Scientist: What surface does the binder cover on this DUF4177 domain-containing protein from Chloroflexota?

Colleague: A patch of helices, strands and loops, mixing hydrophobic and polar side chains. All structures and binding effects here are computed, not measured.

Scientist: The target sequence is MERWEYEITTHTAGEVLKVREELGHPREPQGPDVVYCDTEGMCFFDEAPNPYVEAIVHILNEKGKEGWELVQIAFRQNDFICIWRREV

Our starting minibinder, the first parent, is SKRFDFRKFLEEAVDLSDEEAERLLIKKMEESEDGAMEKSWKALGGEGEPSPAQRVFVIQFLLFHLELYRESQ

The two are predicted to dock like this:
């Protein structure tokens, strides 16, 4: 019978910005880096590397190095919550 | 045709309350004639048409990006 240890972490927008800065993505003076727009004005992050998504992925991967598996992620307006598990 | 412009949304919403920003985002995506919700869902790796719960997820993810924008100003 498998047994699981769980942990919950909360990550703010400020943490994401700090991680982005630590990864060496200096801020450009033109505004947000989170979304790229197509020629029709629709903006999505799927057309190019998004440094905020890269920062979020970095946060997740650091927890993964400690052996944790992400069970669920939930975004709220000011932060996101991760539920982690690992086999004991 | 009416198209959803996320950068323009961020600029309009930066100084709005959280509730006002959510209402504005929902309104702009509903007024869109180019499938903004479906395109956003696919950009997140989603398949097929998003369910009501998946639509809520998309809205919340985009509002989190508004907070990133606010804090980067």

What does glutamine 73 to isoleucine do at the binder's tail?

Colleague: It is predicted to be harmless. Gln73 has no lasting contact, and isoleucine only grazes target Gly31, apparently burying too little to matter. The parent stays.

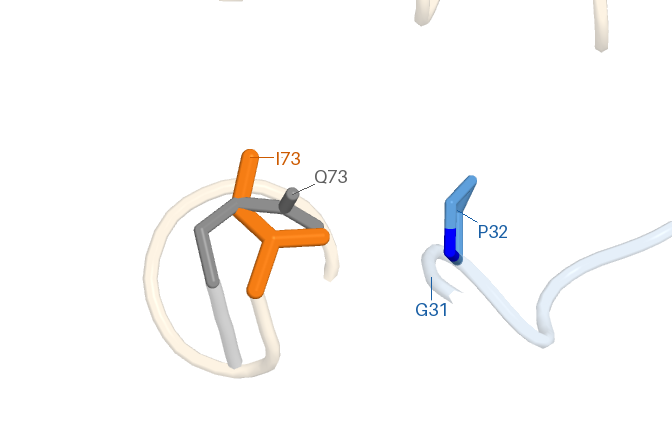
Glutamine 73 to isoleucine near target Gly31 and Pro32, with the old side chain gray, the new orange and target residues blue. Each close-up shows one of several predicted models, with close polar atoms joined by dashes; the discussion ignores those that don't recur across predictions.

Scientist: And alanine 43 to methionine, in helix 3?

Colleague: The predicted effect is neutral, so the parent stands. Alanine touches target Phe44, whereas methionine reaches Phe45. Binder His65 gains that ring and Leu44 loses it, suggesting an even trade.

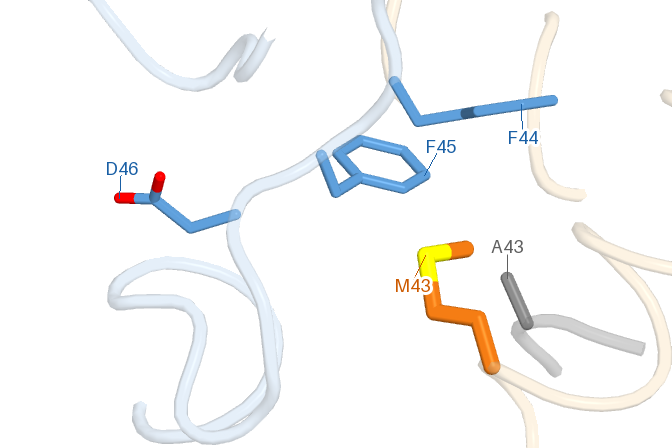
Alanine 43 to methionine, with target Phe44, Phe45 and Asp46.

Scientist: What about arginine 3 to asparagine, in the opening loop, with phenylalanine 61 to methionine, in helix 4?

Colleague: That design is far less likely to bind, by the model, and is dropped. In the parent, Arg3 forms a salt bridge with target Glu40, and Phe61 lies against target Phe45 and Phe75. With charge and ring both gone, the binder cannot be placed reliably; either loss could be responsible.

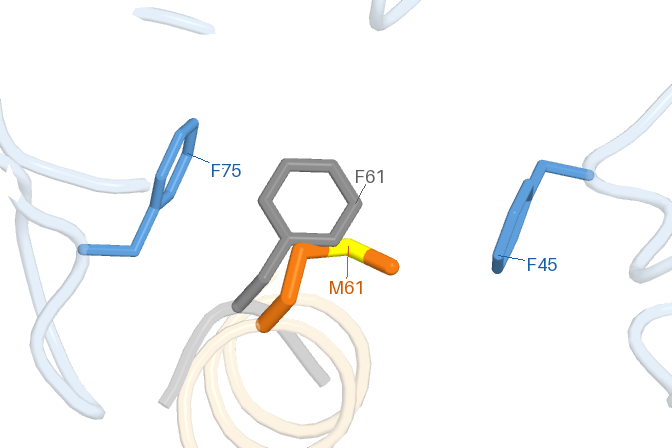
Phenylalanine 61 to methionine, with target Phe45 and Phe75.

Scientist: Phenylalanine 61 to tyrosine with phenylalanine 64 to leucine, both in helix 4?

Colleague: The pair is predicted to be very harmful. The parent's Phe64 nestles among target Thr12, Ala13, Val16, Phe75, Asn78, Asp79 and Phe80. Leucine may underfill that pocket, but two edits and an uncertain placement leave the cause open.

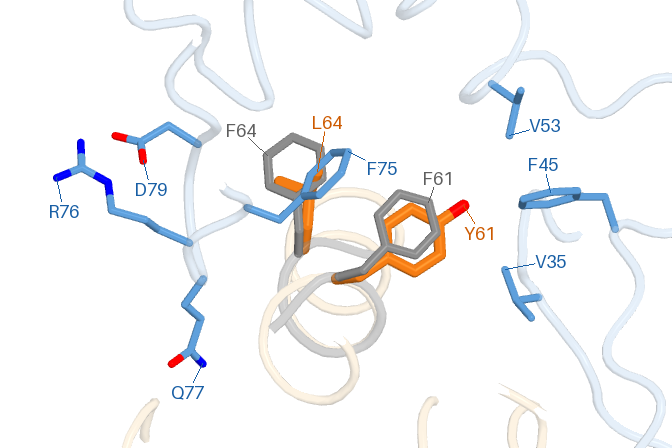
Phenylalanine 61 to tyrosine and phenylalanine 64 to leucine, with target Phe45, Phe75 and neighbors.

Scientist: Phenylalanine 61 to leucine with leucine 68 to asparagine, further along that helix?

Colleague: Binding becomes much less likely, by the model, with no dependable arrangement. The parent's Leu68 meets target Ala13, Val16, Leu17 and Tyr52. An amide plausibly suits that greasy patch poorly, though position 61 also loses its ring.

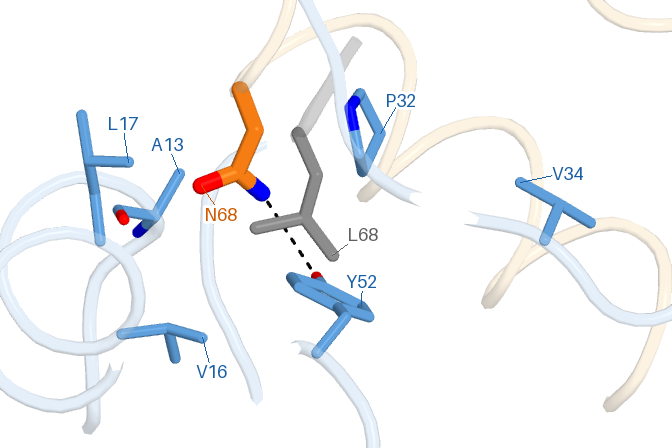
Leucine 68 to asparagine, with target Ala13, Val16, Leu17 and Tyr52.

Scientist: How about phenylalanine 61 to tyrosine alone?

Colleague: It is predicted to be helpful, and this design becomes the parent. The ring keeps target Phe75 but leaves Phe45, while binder Phe6 and Lys39 lose target Val35 and Met42. Those contacts don't explain the gain, but the result points to Leu64 as the trouble in the earlier pair.

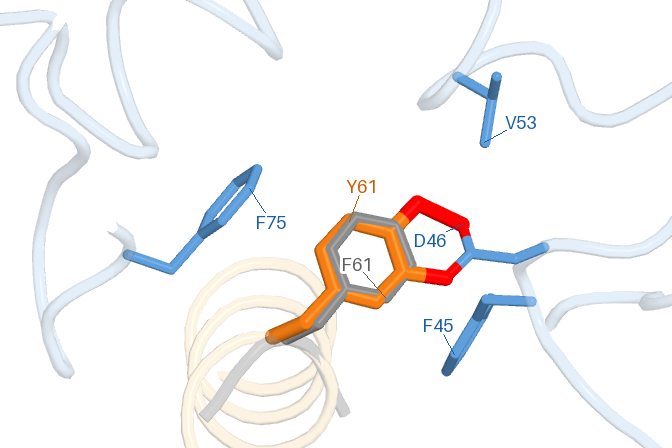
Phenylalanine 61 to tyrosine, with target Phe45, Asp46, Val53 and Phe75.

Scientist: Glutamate 22 to tyrosine, in helix 2, with leucine 68 to tyrosine?

Colleague: Together they are predicted to be harmful and aren't kept. Position 22 stays off the interface. Tyr68 retains target Val16, Leu17 and Tyr52 and hydrogen-bonds to Arg20, but loses Ala13. Binder Tyr61 and Phe64 even gain contacts. The larger ring may fit less well, though neither edit is isolated.

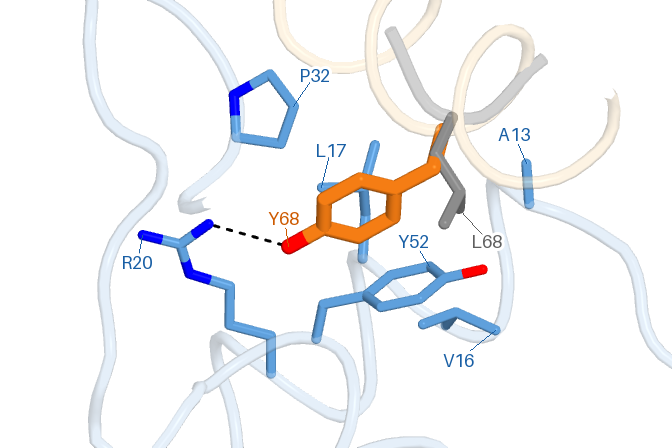
Leucine 68 to tyrosine, with target Ala13, Val16, Leu17, Arg20 and Tyr52.

Scientist: Glutamate 19 to glutamine, in helix 2, with aspartate 34 to serine, in a loop?

Colleague: The design is about as likely to bind, by the model, so the parent remains. Neither original residue holds the target in this parent, and of the replacements only Ser34 brushes it, at Glu40. Both charges seem dispensable.

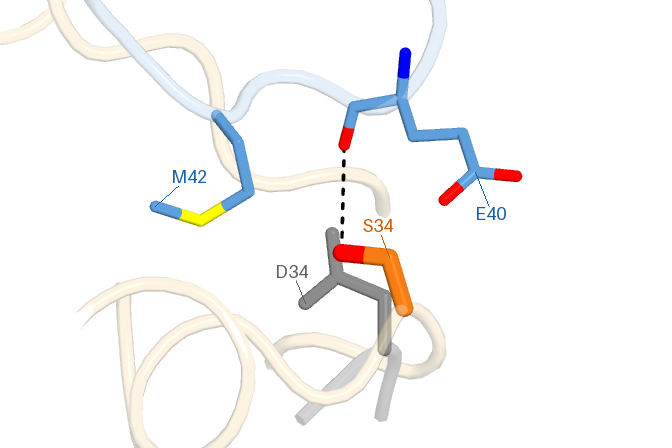
Aspartate 34 to serine, with target Glu40 and Met42.

Scientist: Aspartate 18 to tyrosine, also in helix 2?

Colleague: This design is more likely to bind, by the model, and takes over as parent. Both residues rest against target Gln77, but a ring may offer its amide a broader surface. The binder also repositions, with Leu63 leaving target Gln77 and Phe64 leaving target Thr12, so the benefit may not be local.

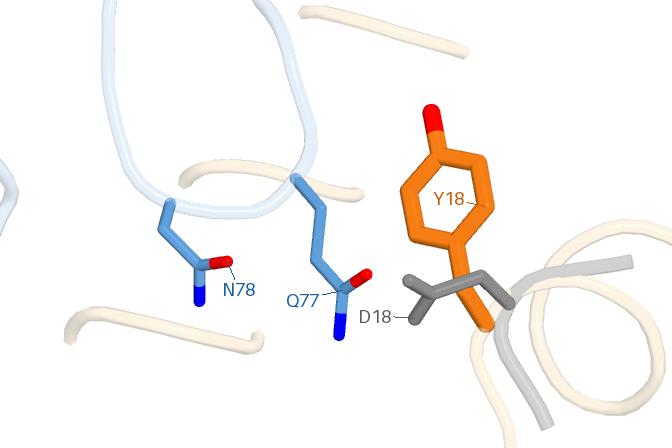
Aspartate 18 to tyrosine, with target Gln77 and Asn78.

Scientist: Alanine 43 to serine with glutamate 71 to glutamine, near the end of helix 4?

Colleague: The combination is predicted to be helpful, and both edits carry forward. Position 43 has no regular contact before or after. Glu71 hydrogen-bonds to the backbone of target Gly14, whereas Gln71 just skims Ala13, Gly14 and Leu17. Binder Glu67 also loses target Ala13 and its hydrogen bond to Asn78. Shedding a charge might suit this acidic target, but neither edit can be credited alone.

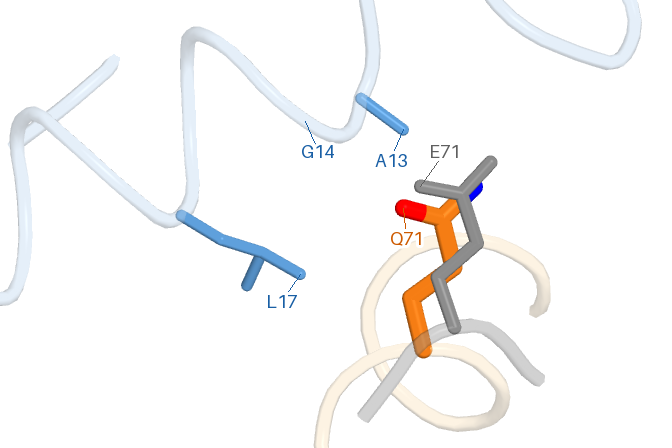
Glutamate 71 to glutamine, with target Ala13, Gly14 and Leu17.

Scientist: Arginine 7 to tyrosine, in helix 1?

Colleague: It is predicted to be harmless but no better, so Arg7 stays. Tyrosine reaches target Pro32, where arginine holds nothing. Binder Phe6 and Leu62 gain target Phe44, while Phe6 loses Tyr36, perhaps offsetting the additions.

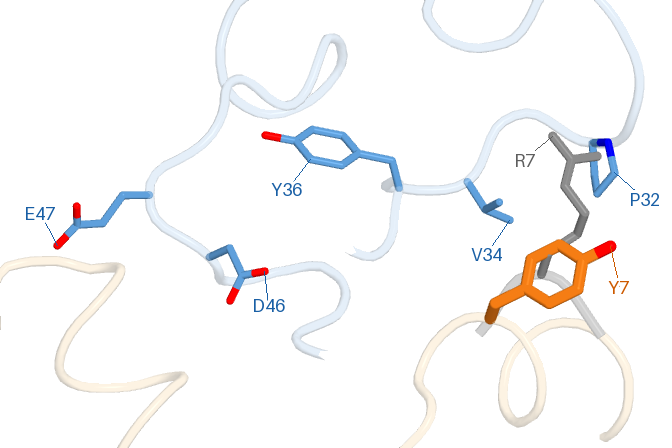
Arginine 7 to tyrosine, with target Pro32, Val34 and Tyr36.

Scientist: Glutamine 71 to histidine?

Colleague: By the model, binding is less likely. Glutamine's light touches give way to firmer contact with target Leu17, and the binder moves. The stiffer ring may nudge the helix from a better seat, so Gln71 stays.

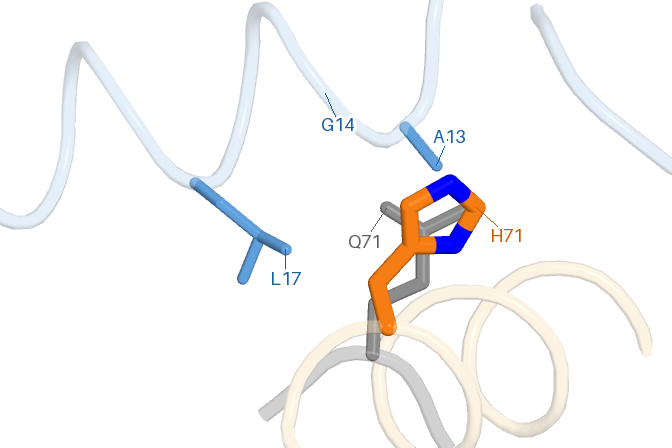
Glutamine 71 to histidine, with target Ala13, Gly14 and Leu17.

Scientist: Tyrosine 61 to lysine?

Colleague: That edit is predicted to be harmful and is discarded. Lysine still touches target Phe75 and adds a salt bridge to Asp46, while binder Phe6 loses target Tyr36. A flexible, charged chain probably replaces the ring poorly, even with an acidic partner.

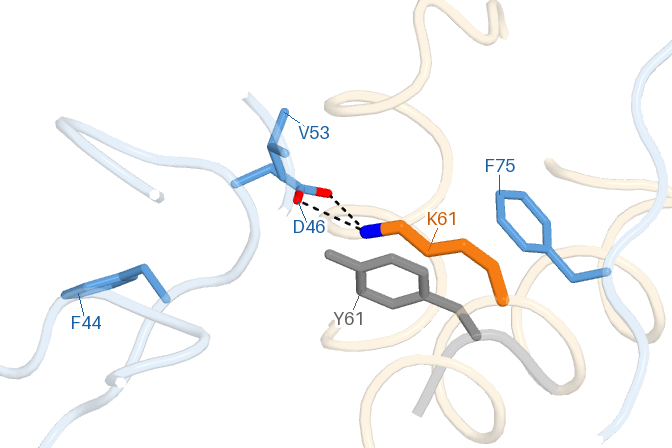
Tyrosine 61 to lysine, with target Phe44, Asp46, Val53 and Phe75.

Scientist: Histidine 65 to serine, in helix 4, with glutamine 71 to aspartate?

Colleague: This design is far less likely to bind, by the model, and is set aside. His65 leans on target Phe45, whereas little serine only grazes Pro32. Asp71 brings a charge against the target's hydrophobic Leu17, and binder Phe6 trades target Tyr36 for Pro32. Either edit could be costly.

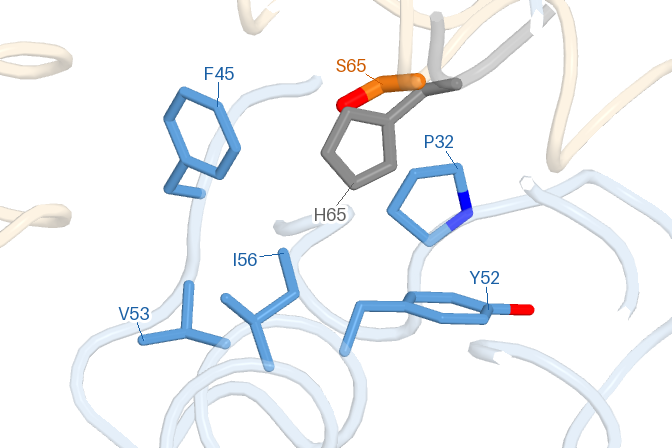
Histidine 65 to serine, with target Pro32, Phe45, Tyr52, Val53 and Ile56.

Scientist: Phenylalanine 64 to leucine by itself?

Colleague: It is predicted to be severely harmful, so Phe64 stays. Here its ring fills a pocket of target Ala13, Val16, Ile56, Phe75, Asn78, Asp79 and Phe80. With leucine, no trustworthy complex emerges, suggesting that the pocket needs size and flatness as well as hydrophobicity.

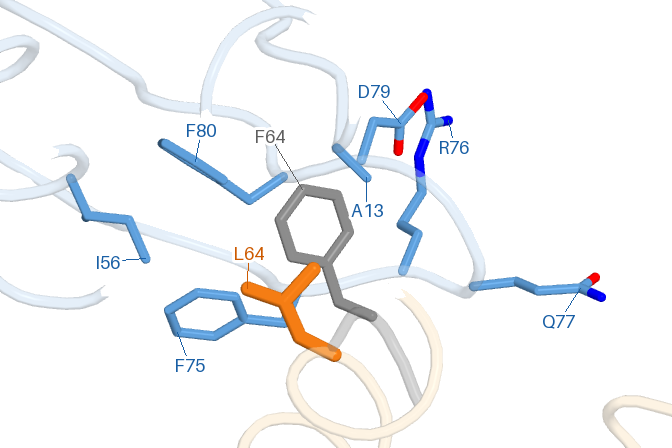
Phenylalanine 64 to leucine, with target Ala13, Ile56, Phe75 and Phe80.

Scientist: Phenylalanine 6 to lysine, in helix 1?

Colleague: The design is less likely to bind, by the model, and isn't adopted. Phe6 contacts target Tyr36 and Phe45; lysine keeps only Phe45, and the binder settles differently. Those two rings seem to prefer an aromatic partner.

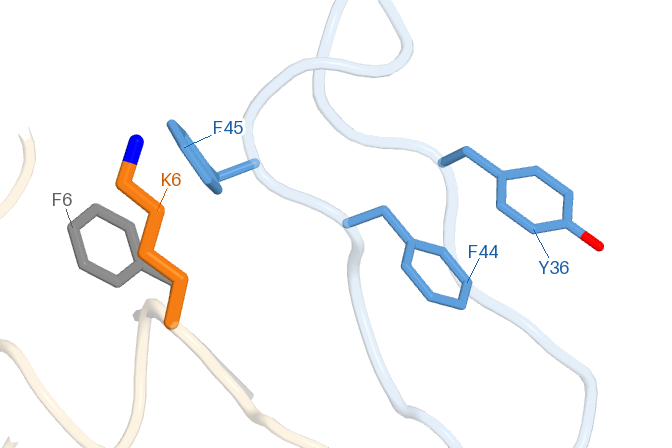
Phenylalanine 6 to lysine, with target Tyr36, Phe44 and Phe45.

Scientist: Glutamate 67 to lysine, in helix 4?

Colleague: It is predicted to be harmful, so the parent holds. Glutamate touches target Asn78; lysine does too, adding a hydrogen bond there and a contact with Ala13. Binder Gln71 also closes on target Leu17. These gains don't account for the decline.

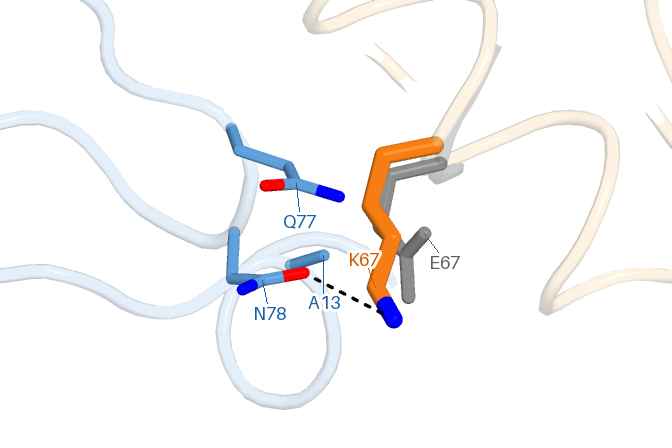
Glutamate 67 to lysine, with target Ala13, Gln77 and Asn78.

Scientist: Which design comes out best overall?

Colleague: The one carrying Tyr18, Ser43, Tyr61 and Gln71. By the model, it is far more likely to bind than the start, with a confidently predicted interface.

Its sequence is SKRFDFRKFLEEAVDLSYEEAERLLIKKMEESEDGAMEKSWKSLGGEGEPSPAQRVFVIQYLLFHLELYRQSQ

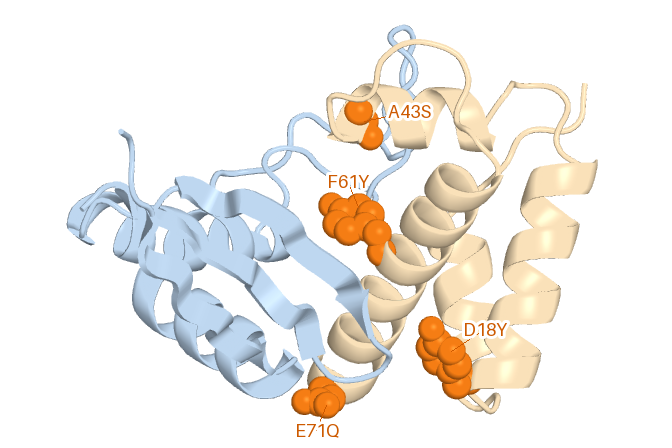
The final complex, target pale blue and binder pale orange, with side chains that differ from the start as orange spheres.

Scientist: So what does this target want from a binder?

Colleague: The predictions favor a largely aromatic face on helix 4. Binder Phe64 fills the central pocket, while Phe57, Gln60 and Tyr61 gather around target Phe75, with tyrosine preferred over phenylalanine or lysine at 61. Leu68 covers the hydrophobic patch at target Val16, Leu17 and Tyr52, and His65 meets target Phe45, though their replacements appear only in paired edits.

Outside that helix, the predictions favor binder Phe6 against target Tyr36 and Phe45, and binder Tyr18 against target Gln77. At the rim, they prefer glutamate to lysine at binder position 67, and glutamine to histidine at 71. They argue against shrinking Phe64, swapping the rings at 6 or 61 for lysine, and assuming that an extra hydrogen bond or salt bridge makes a better design.